# Substitutions in a nanobody against a Streptococcus mutans isochorismatase family protein

Target sequence: MSKALIVIDIQEGLINLEPYARGQFIENTQKVIQHFRQHQDEVIFFRHSEGEGLLATETANWQIYHELQPYPEEKIVNKFYNSIFKETGLKEYLDSKGIDKLTLLECRQNFVLMFLQKWLLNMAISLS

Starting nanobody sequence: DVQLVESGGGLVQPGGSLRLSCAASGRTISDRTMGWFRQAPGKEREFVVAIFSDGRTIDAVSLEGRFTISRDNAKNTVYLQINSLRPEDTAVYYCASGGTEFFYGVGRPDFYDYWGQGTLVTVSS

Computed backbone of the complex, before any changes:
Amino acid sequence: MSKALIVIDIQEGLINLEPYARGQFIENTQKVIQHFRQHQDEVIFFRHSEGEGLLATETANWQIYHELQPYPEEKIVNKFYNSIFKETGLKEYLDSKGIDKLTLLECRQNFVLMFLQKWLLNMAISLS
Amino acid sequence: DVQLVESGGGLVQPGGSLRLSCAASGRTISDRTMGWFRQAPGKEREFVVAIFSDGRTIDAVSLEGRFTISRDNAKNTVYLQINSLRPEDTAVYYCASGGTEFFYGVGRPDFYDYWGQGTLVTVSS
């Protein structure tokens, strides 16, 4: 059974709206991404794309936030709808890889960041 | 219209396990995205886990994989298995029914059309 981390819309234009919590959120996001990589699980990045506005395609704001540094082999998907499946080819990709469990990570609340820290700490303790 | 009735809540000890049920009536839910949310006192409703019509699941990373959704189409019912229960899991748990399309917005309450009345889970502190 394969898993994937779905990294939703962590883009330059959105991260720069929240400078206060940015550092901790990015650090925790990097730790979660690394955890999935260490377990040979997929990491898939989504970029919300618009014709105009803050996330207009091909603008600096639209790019994946630079500190996430996706690996070349990791899939980056542009989406134009709230659905991660609509017109993205994701369902076919998941089918081809046998992926049946997804874990969602998105830029919503600092509250989520605190739970991620506890999760990573528990993992370090269990490994010792 | 879909009517959703959660059951299985109650008082449990830390470290224990619990299975919640969400029985649907009024129409078949097998082609629907179904989700579980929870709301602790004084807090906003938060996403726990969802299952898509093709059986794929998506969970909140903050919950550390302790929450598993499953579906029994013959009984028109979804389940939430909660393992390694902690006091912070104390909340009213809600079942919700969404559309037939797959959305990353499954973590947002406003993408769900129908909601149950909730079942209370209390984990002793």
């Amino acid at each position: 059974m394969s898993k994937a981390l779905i990294v939703i819309d962590i883009q330059e234009g959105l991260i720069n709206l929240e400078p206060y919590a940015r550092g901790q959120f990015i650090e925790n996001t990097q730790k979660v991404i690394q955890h999935f990589r260490q377990h040979q699980d997929e990491v898939i990045f989504f970029r919300h794309s618009e014709g105009e506005g803050l996330l207009a395609t091909e603008t600096a704001n639209w790019q994946i936030y630079h500190e996430l540094q996706p690996y070349p082999e990791e899939k980056i998907v542009n989406k134009f709808y709230n659905s991660i499946f609509k017109e993205t080819g994701l369902k076919e990709y998941l089918d081809s890889k046998g992926i049946d469990k997804l874990t969602l990570l998105e830029c919503r609340q600092n509250f989520v960041l605190m739970f991620l820290q506890k999760w990573l700490l528990n993992m370090a303790i269990s490994l010792s | 219209d879909v009517q959703l009735v959660e059951s299985g809540g109650g008082l449990v000890q830390p470290g224990g396990s619990l299975r919640l049920s969400c029985a649907a009536s009024g129409r078949t839910i097998s082609d629907r995205t179904m989700g579980w949310f929870r709301q602790a006192p004084g807090k906003e409703r938060e996403f726990v886990v969802a299952i898509f019509s093709d059986g794929r699941t998506i969970d909140a990373v903050s919950l550390e994989g302790r929450f598993t959704i499953s579906r029994d189409n013959a009984k028109n019912t979804v389940y939430l298995q909660i393992n390694s229960l902690r006091p912070e899991d104390t909340a009213v748990y809600y079942c919700a029914s969404g559309g037939t399309e797959f959305f990353y917005g499954v973590g947002r309450p406003d993408f769900y059309d129908y909601w149950g009345q909730g079942t209370l889970v209390t984990v002793s502190s």

The target is an isochorismatase family protein from Streptococcus mutans, possibly a single domain of it. The site centres on its strand K101–L105, which is rich in leucine and follows the loop residues I99 and D100. Around these lie the loop N82–K86, a helix carrying K91, L94 and D95, and V32 from another helix.

Every structure here is a model, and every gain or loss is a computed estimate, not a measurement. Residues are numbered sequentially along each chain, without an antibody numbering scheme. All substitutions are in the binder, and each variant is made from and compared with the baseline, the best design up to that point.

## D59N and R108N

Combining D59N in CDR2 with R108N in CDR3 lowers predicted affinity. Two charged side chains become neutral amides, but neither the starting design nor the variant docks reliably, so contacts offer no explanation. The effect cannot be assigned to either substitution, and both are dropped.

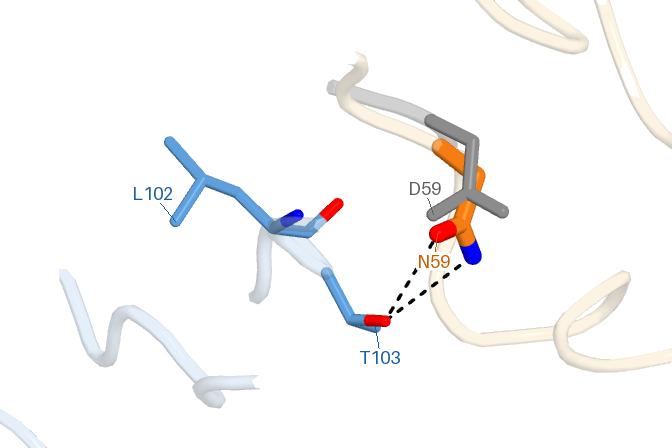
D59N near target L102 and T103, with the old side chain gray, the new one orange and target residues blue. The close-ups each come from a single predicted structure, whose polar contacts are dashed; the text follows the consensus of the predictions, so the two can differ.

## D59G

D59G is expected to hurt. Glycine removes the carboxylate and makes the CDR2 backbone more flexible. The binder's placement remains uncertain, so the loss cannot be traced to a particular interaction.

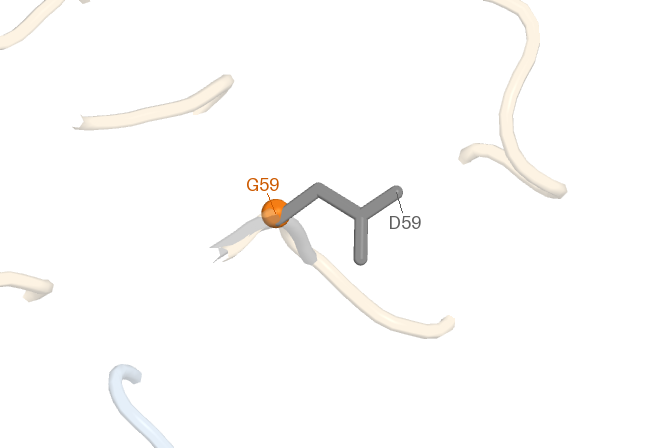
D59G, with the old binder laid onto the new pose and no target residue close enough to draw.

## D59H

With D59H, predicted affinity is lower. A larger, mostly neutral ring replaces the acid, again without producing a dependable model of the complex. The starting sequence remains the baseline.

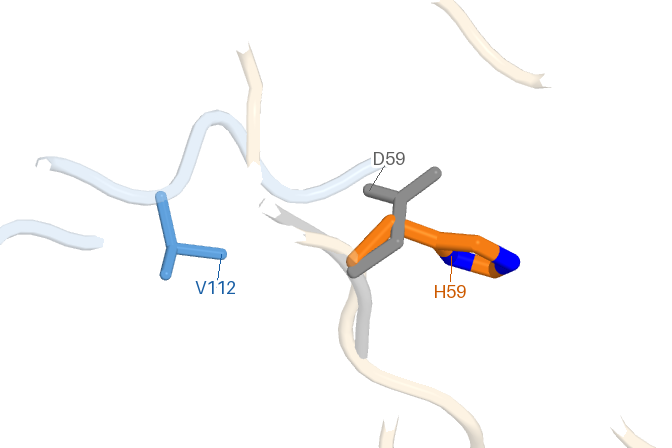
D59H near target V112, with the old binder laid onto the new pose.

## Y104K

Y104K, in CDR3, is predicted to be strongly beneficial. The binder now adopts a well-defined pose, yet the lysine itself makes no consistent contact with the target. The benefit may be indirect: replacing an aromatic ring with a flexible, charged chain could change the shape of CDR3 or disfavor competing poses. This variant becomes the baseline.

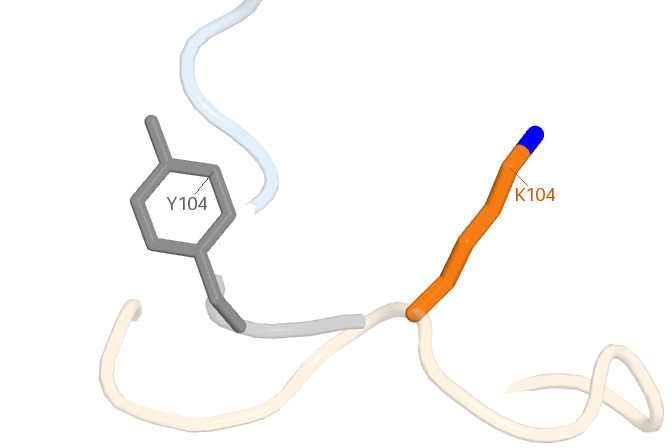
Y104K, with the old binder laid onto the new pose and no target residue within drawing range.

## R56L

Predicted affinity is much lower with R56L in CDR2. In the baseline, the arginine forms a salt bridge with target D95, hydrogen-bonds to the backbone of target I99 and rests against target L94 and D100, although it also lies near the positive target K91.

Leucine can supply neither polar interaction, and the variant has no reliable pose. This suggests that the arginine anchors the binder, and that its interactions outweigh any repulsion from K91.

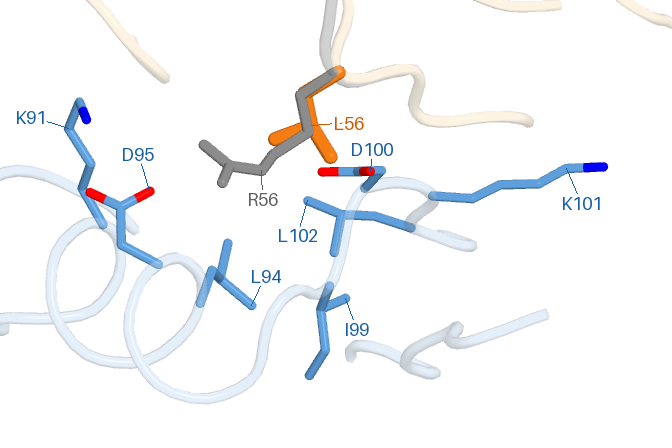
R56L laid onto the baseline pose, among target K91, L94, D95 and I99–L102.

## I58M

I58M, also in CDR2, is expected to help. Both isoleucine and methionine lie against target L102 and L104, but the longer, unbranched methionine may fit these leucines more easily.

Contacts also appear elsewhere: binder S62 meets target F115, binder E64 meets target W119, and binder E88 forms a salt bridge with target K118. The gain could come from local fit, these additions or both. M58 joins K104 in the baseline.

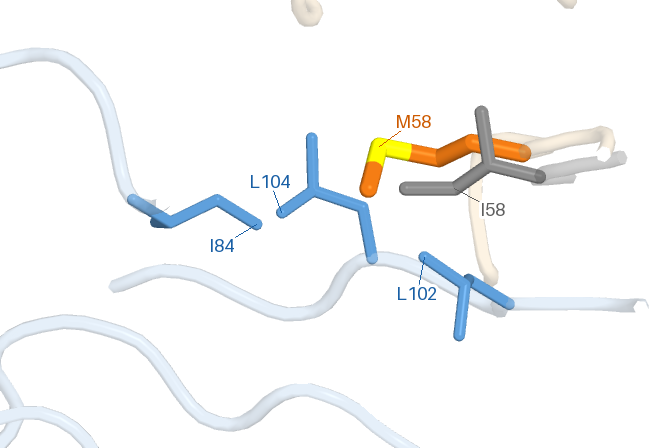
I58M beside target I84, L102 and L104.

## R108D

Reversing a CDR3 charge with R108D is predicted to be strongly deleterious. The binder's arginine packs against target N82 and sits close to the target's own R108, so an acid might seem the better partner.

The aspartate, however, keeps no stable contact. Binder F111 also loses target N82 and S83, and binder S62 loses target F115. The long arginine probably helps seat CDR3 against this loop, which appears to matter more than relieving the repulsion.

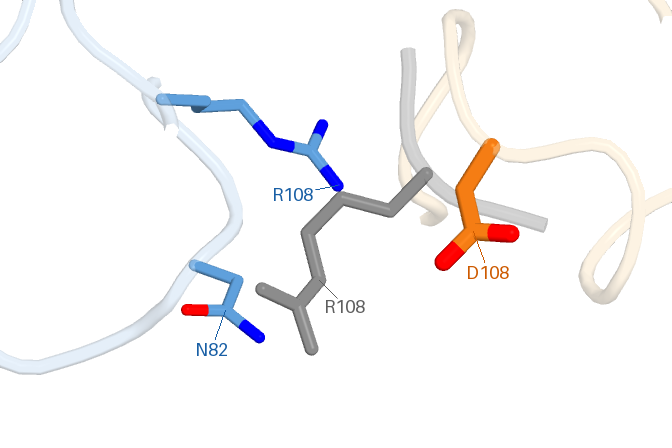
Binder R108D beside target N82 and the target's own R108.

## D54N

D54N, in CDR2, is expected to hurt considerably. The aspartate forms a salt bridge with target K91 while lying near the acidic target D95. Asparagine is similar in size but uncharged, and only grazes K91.

The pose shifts, binder R56 moves away from target K91, and binder S62 and E64 lose target F115 and W119. With so little change in shape, the missing charge is a plausible cause.

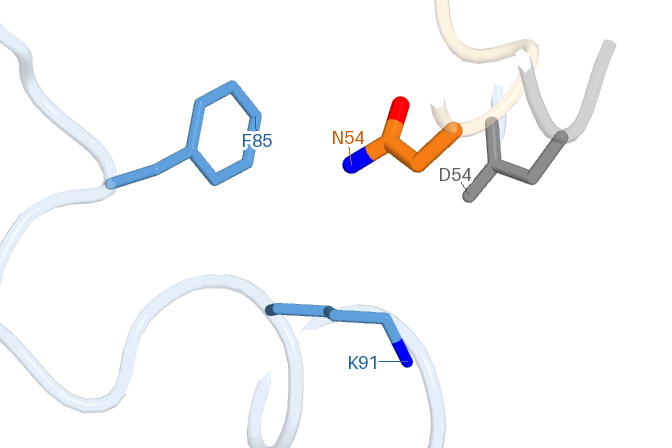
D54N beside target F85 and K91.

## T57G

Predicted affinity falls with T57G. Threonine and glycine at this CDR2 position both make backbone hydrogen bonds to the backbone of target D100 and L102. Binder D59 gains a salt bridge with target K101, but binder E88 loses its bridge to target K118, and binder F103 loses contact with target K86.

Because the local bonds survive, threonine's role may be conformational. Its branched side chain favors an extended backbone, whereas glycine makes that shape more costly to hold.

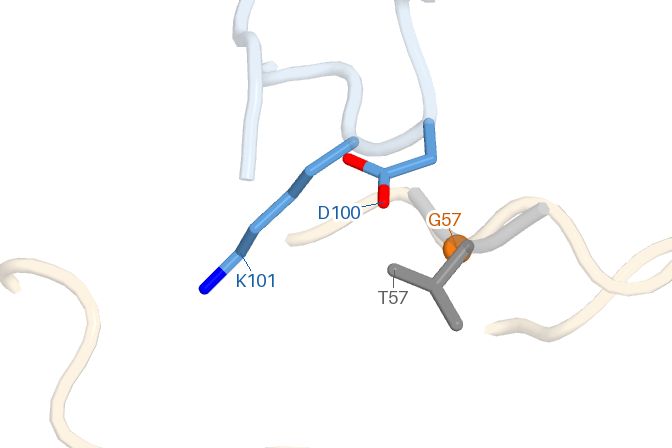
T57G beside target D100 and K101.

## F102Y and F103N

Together, the CDR3 substitutions F102Y and F103N raise predicted affinity. Binder Y102 keeps the phenylalanine's packing against target F85 and K91. Binder N103 retains the backbone hydrogen bond to target S83 and the contact with target K86, but gives up target F85.

The pose shifts, bringing binder M58 onto target F85 and binder R56 onto target L102. The outlying contacts of binder S62, E64 and E88 disappear, so they seem dispensable. Closer packing around CDR2 may explain the gain, though neither substitution can be credited alone. Both enter the baseline.

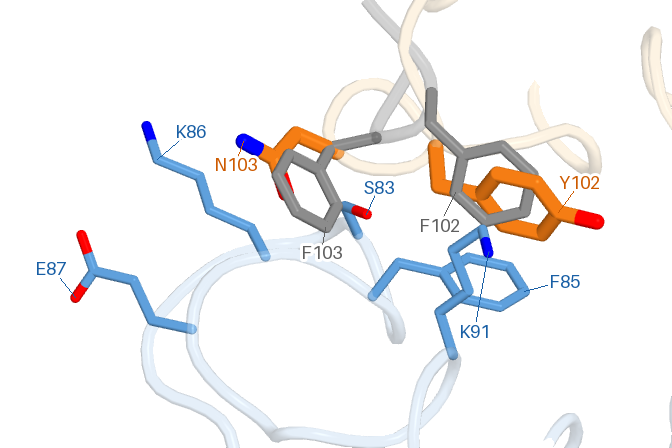
F102Y and F103N beside target S83, F85, K86, E87 and K91.

## R108I

R108I is predicted to be deleterious. Isoleucine fails to maintain the arginine's contact with target N82, and binder F111 loses target S83. An acid and a hydrophobic residue have now both loosened this edge of the interface, which suggests that arginine's reach is what suits it.

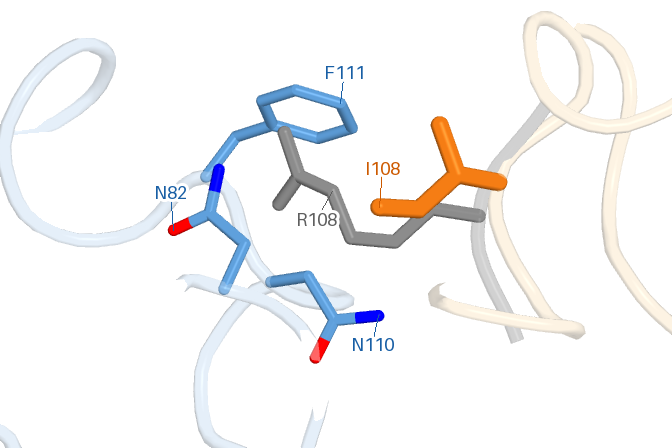
R108I near target N82, N110 and F111.

## R56F

With R56F, predicted affinity drops sharply. The baseline arginine packs against target L94, D100 and L102 while bonding to target D95 and the I99 backbone. Phenylalanine offers bulk but no charge or side-chain hydrogen bond donor, and the complex no longer has a well-defined pose.

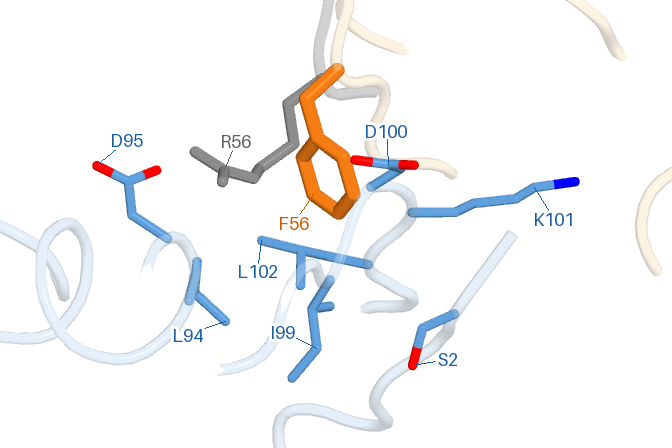
R56F laid onto the baseline pose, among target S2, L94, D95 and I99–L102.

## R56I

R56I is expected to hurt substantially. Isoleucine touches target K91, D100 and L102, but the arginine's bonds to target D95 and I99 are gone. In the shifted pose, binder F47 loses target L104, binder R108 loses target N82 and binder F111 loses target S83.

Binder D54 regains a salt bridge with target K91, which does not compensate. The results for leucine, phenylalanine and isoleucine all suggest that packing cannot replace arginine's polar interactions here.

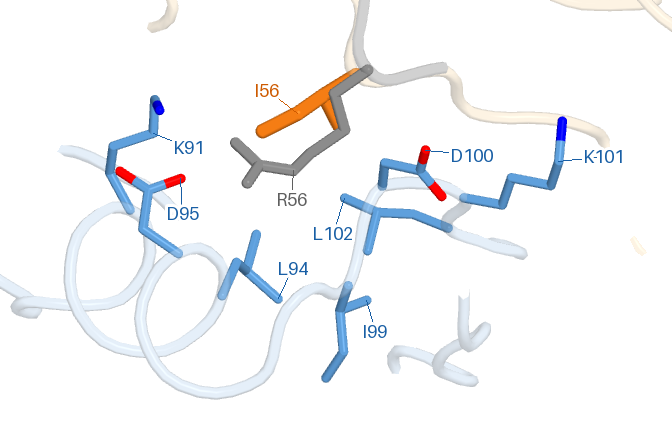
R56I among target K91, L94, D95 and I99–L102.

## D54L

Predicted affinity is far lower for D54L, which has no dependable pose. In this baseline, the aspartate lacks its salt bridge to target K91 and shows only an unfavorable proximity to target D95, so its contacts do not explain the loss. Since asparagine also fares badly, the carboxylate may help shape CDR2 or attract K91 from a distance.

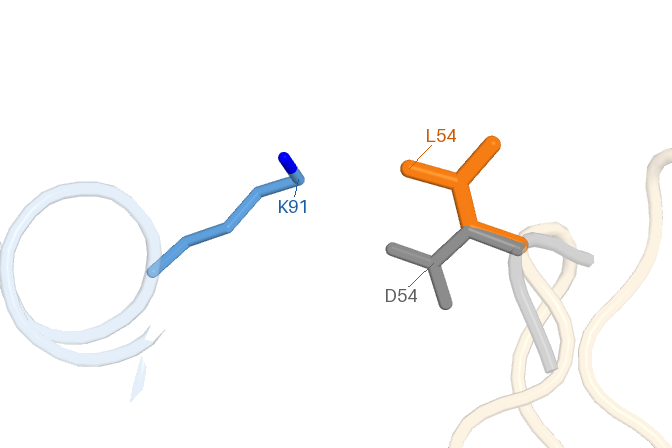
D54L laid onto the baseline pose, near target K91.

## D59Q and Y102W

The pair D59Q and Y102W is predicted to be strongly deleterious. Glutamine keeps the aspartate's backbone hydrogen bonds with target L102 and L104 and its hydrogen bond to target T103, and adds packing against T103. Tryptophan, like tyrosine, lies against target F85 and K91.

The only contact lost is between binder R56 and target L102, which hardly accounts for so large an effect. Either substitution or both could be responsible, and neither is kept.

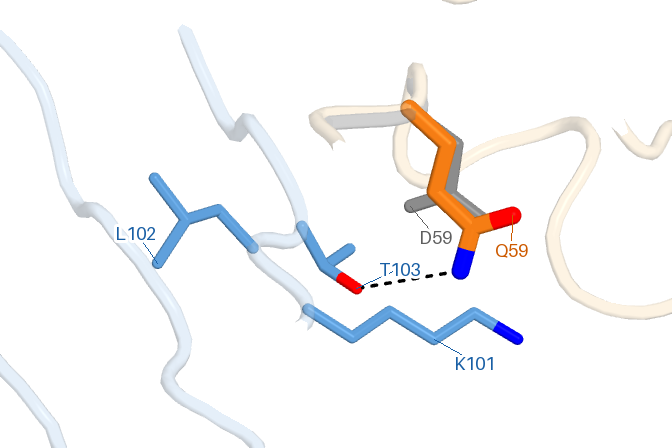
D59Q beside target K101, L102 and T103.

## The resulting design and what the target favors

The best design carries I58M, F102Y, F103N and Y104K. Its predicted affinity is much higher than that of the start, and its interface is modelled with confidence.

Final sequence: DVQLVESGGGLVQPGGSLRLSCAASGRTISDRTMGWFRQAPGKEREFVVAIFSDGRTMDAVSLEGRFTISRDNAKNTVYLQINSLRPEDTAVYYCASGGTEYNKGVGRPDFYDYWGQGTLVTVSS

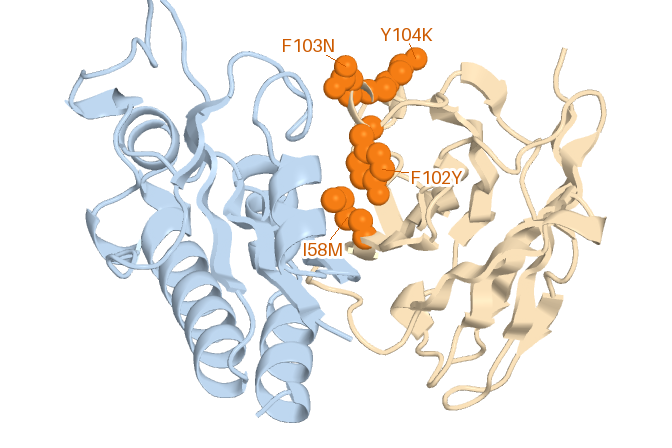
The final complex, with the target pale blue, the binder pale orange and side chains that differ from the start as orange spheres.

The predictions favor a binder that pairs its backbone with the target strand, here through binder T57, D59 and V61 along target D100, L102 and L104. Threonine is preferred to glycine at 57, and no variant that replaces D59 improves on its baseline. Hydrophobic side chains cover the adjacent surface. Binder M58 spans target F85, L102 and L104, binder F52 meets F85, and binder F47 meets L104. Binder V61 packs against target V32 and T103–L105. The roles of F47, F52 and V61 rest on modelled contacts alone.

Beside the target helix, the models favor arginine at binder 56, reaching target D95 and the I99 backbone, and aspartate at binder 54. In CDR3, they favor Y102 and N103 as a pair against target S83, F85, K86 and K91, with binder R108 and F111 on target N82 and S83. Lysine is preferred to tyrosine at binder 104 despite making no lasting contact.

The changes to avoid are hydrophobic replacements at binder 56, loss of the acid at 54, shorter side chains at 108, and D59Q combined with Y102W. A nearby like charge is a poor reason to replace a residue at this site: binder D54, R56 and R108 each have one in at least some models, and every replacement tried lowers predicted affinity.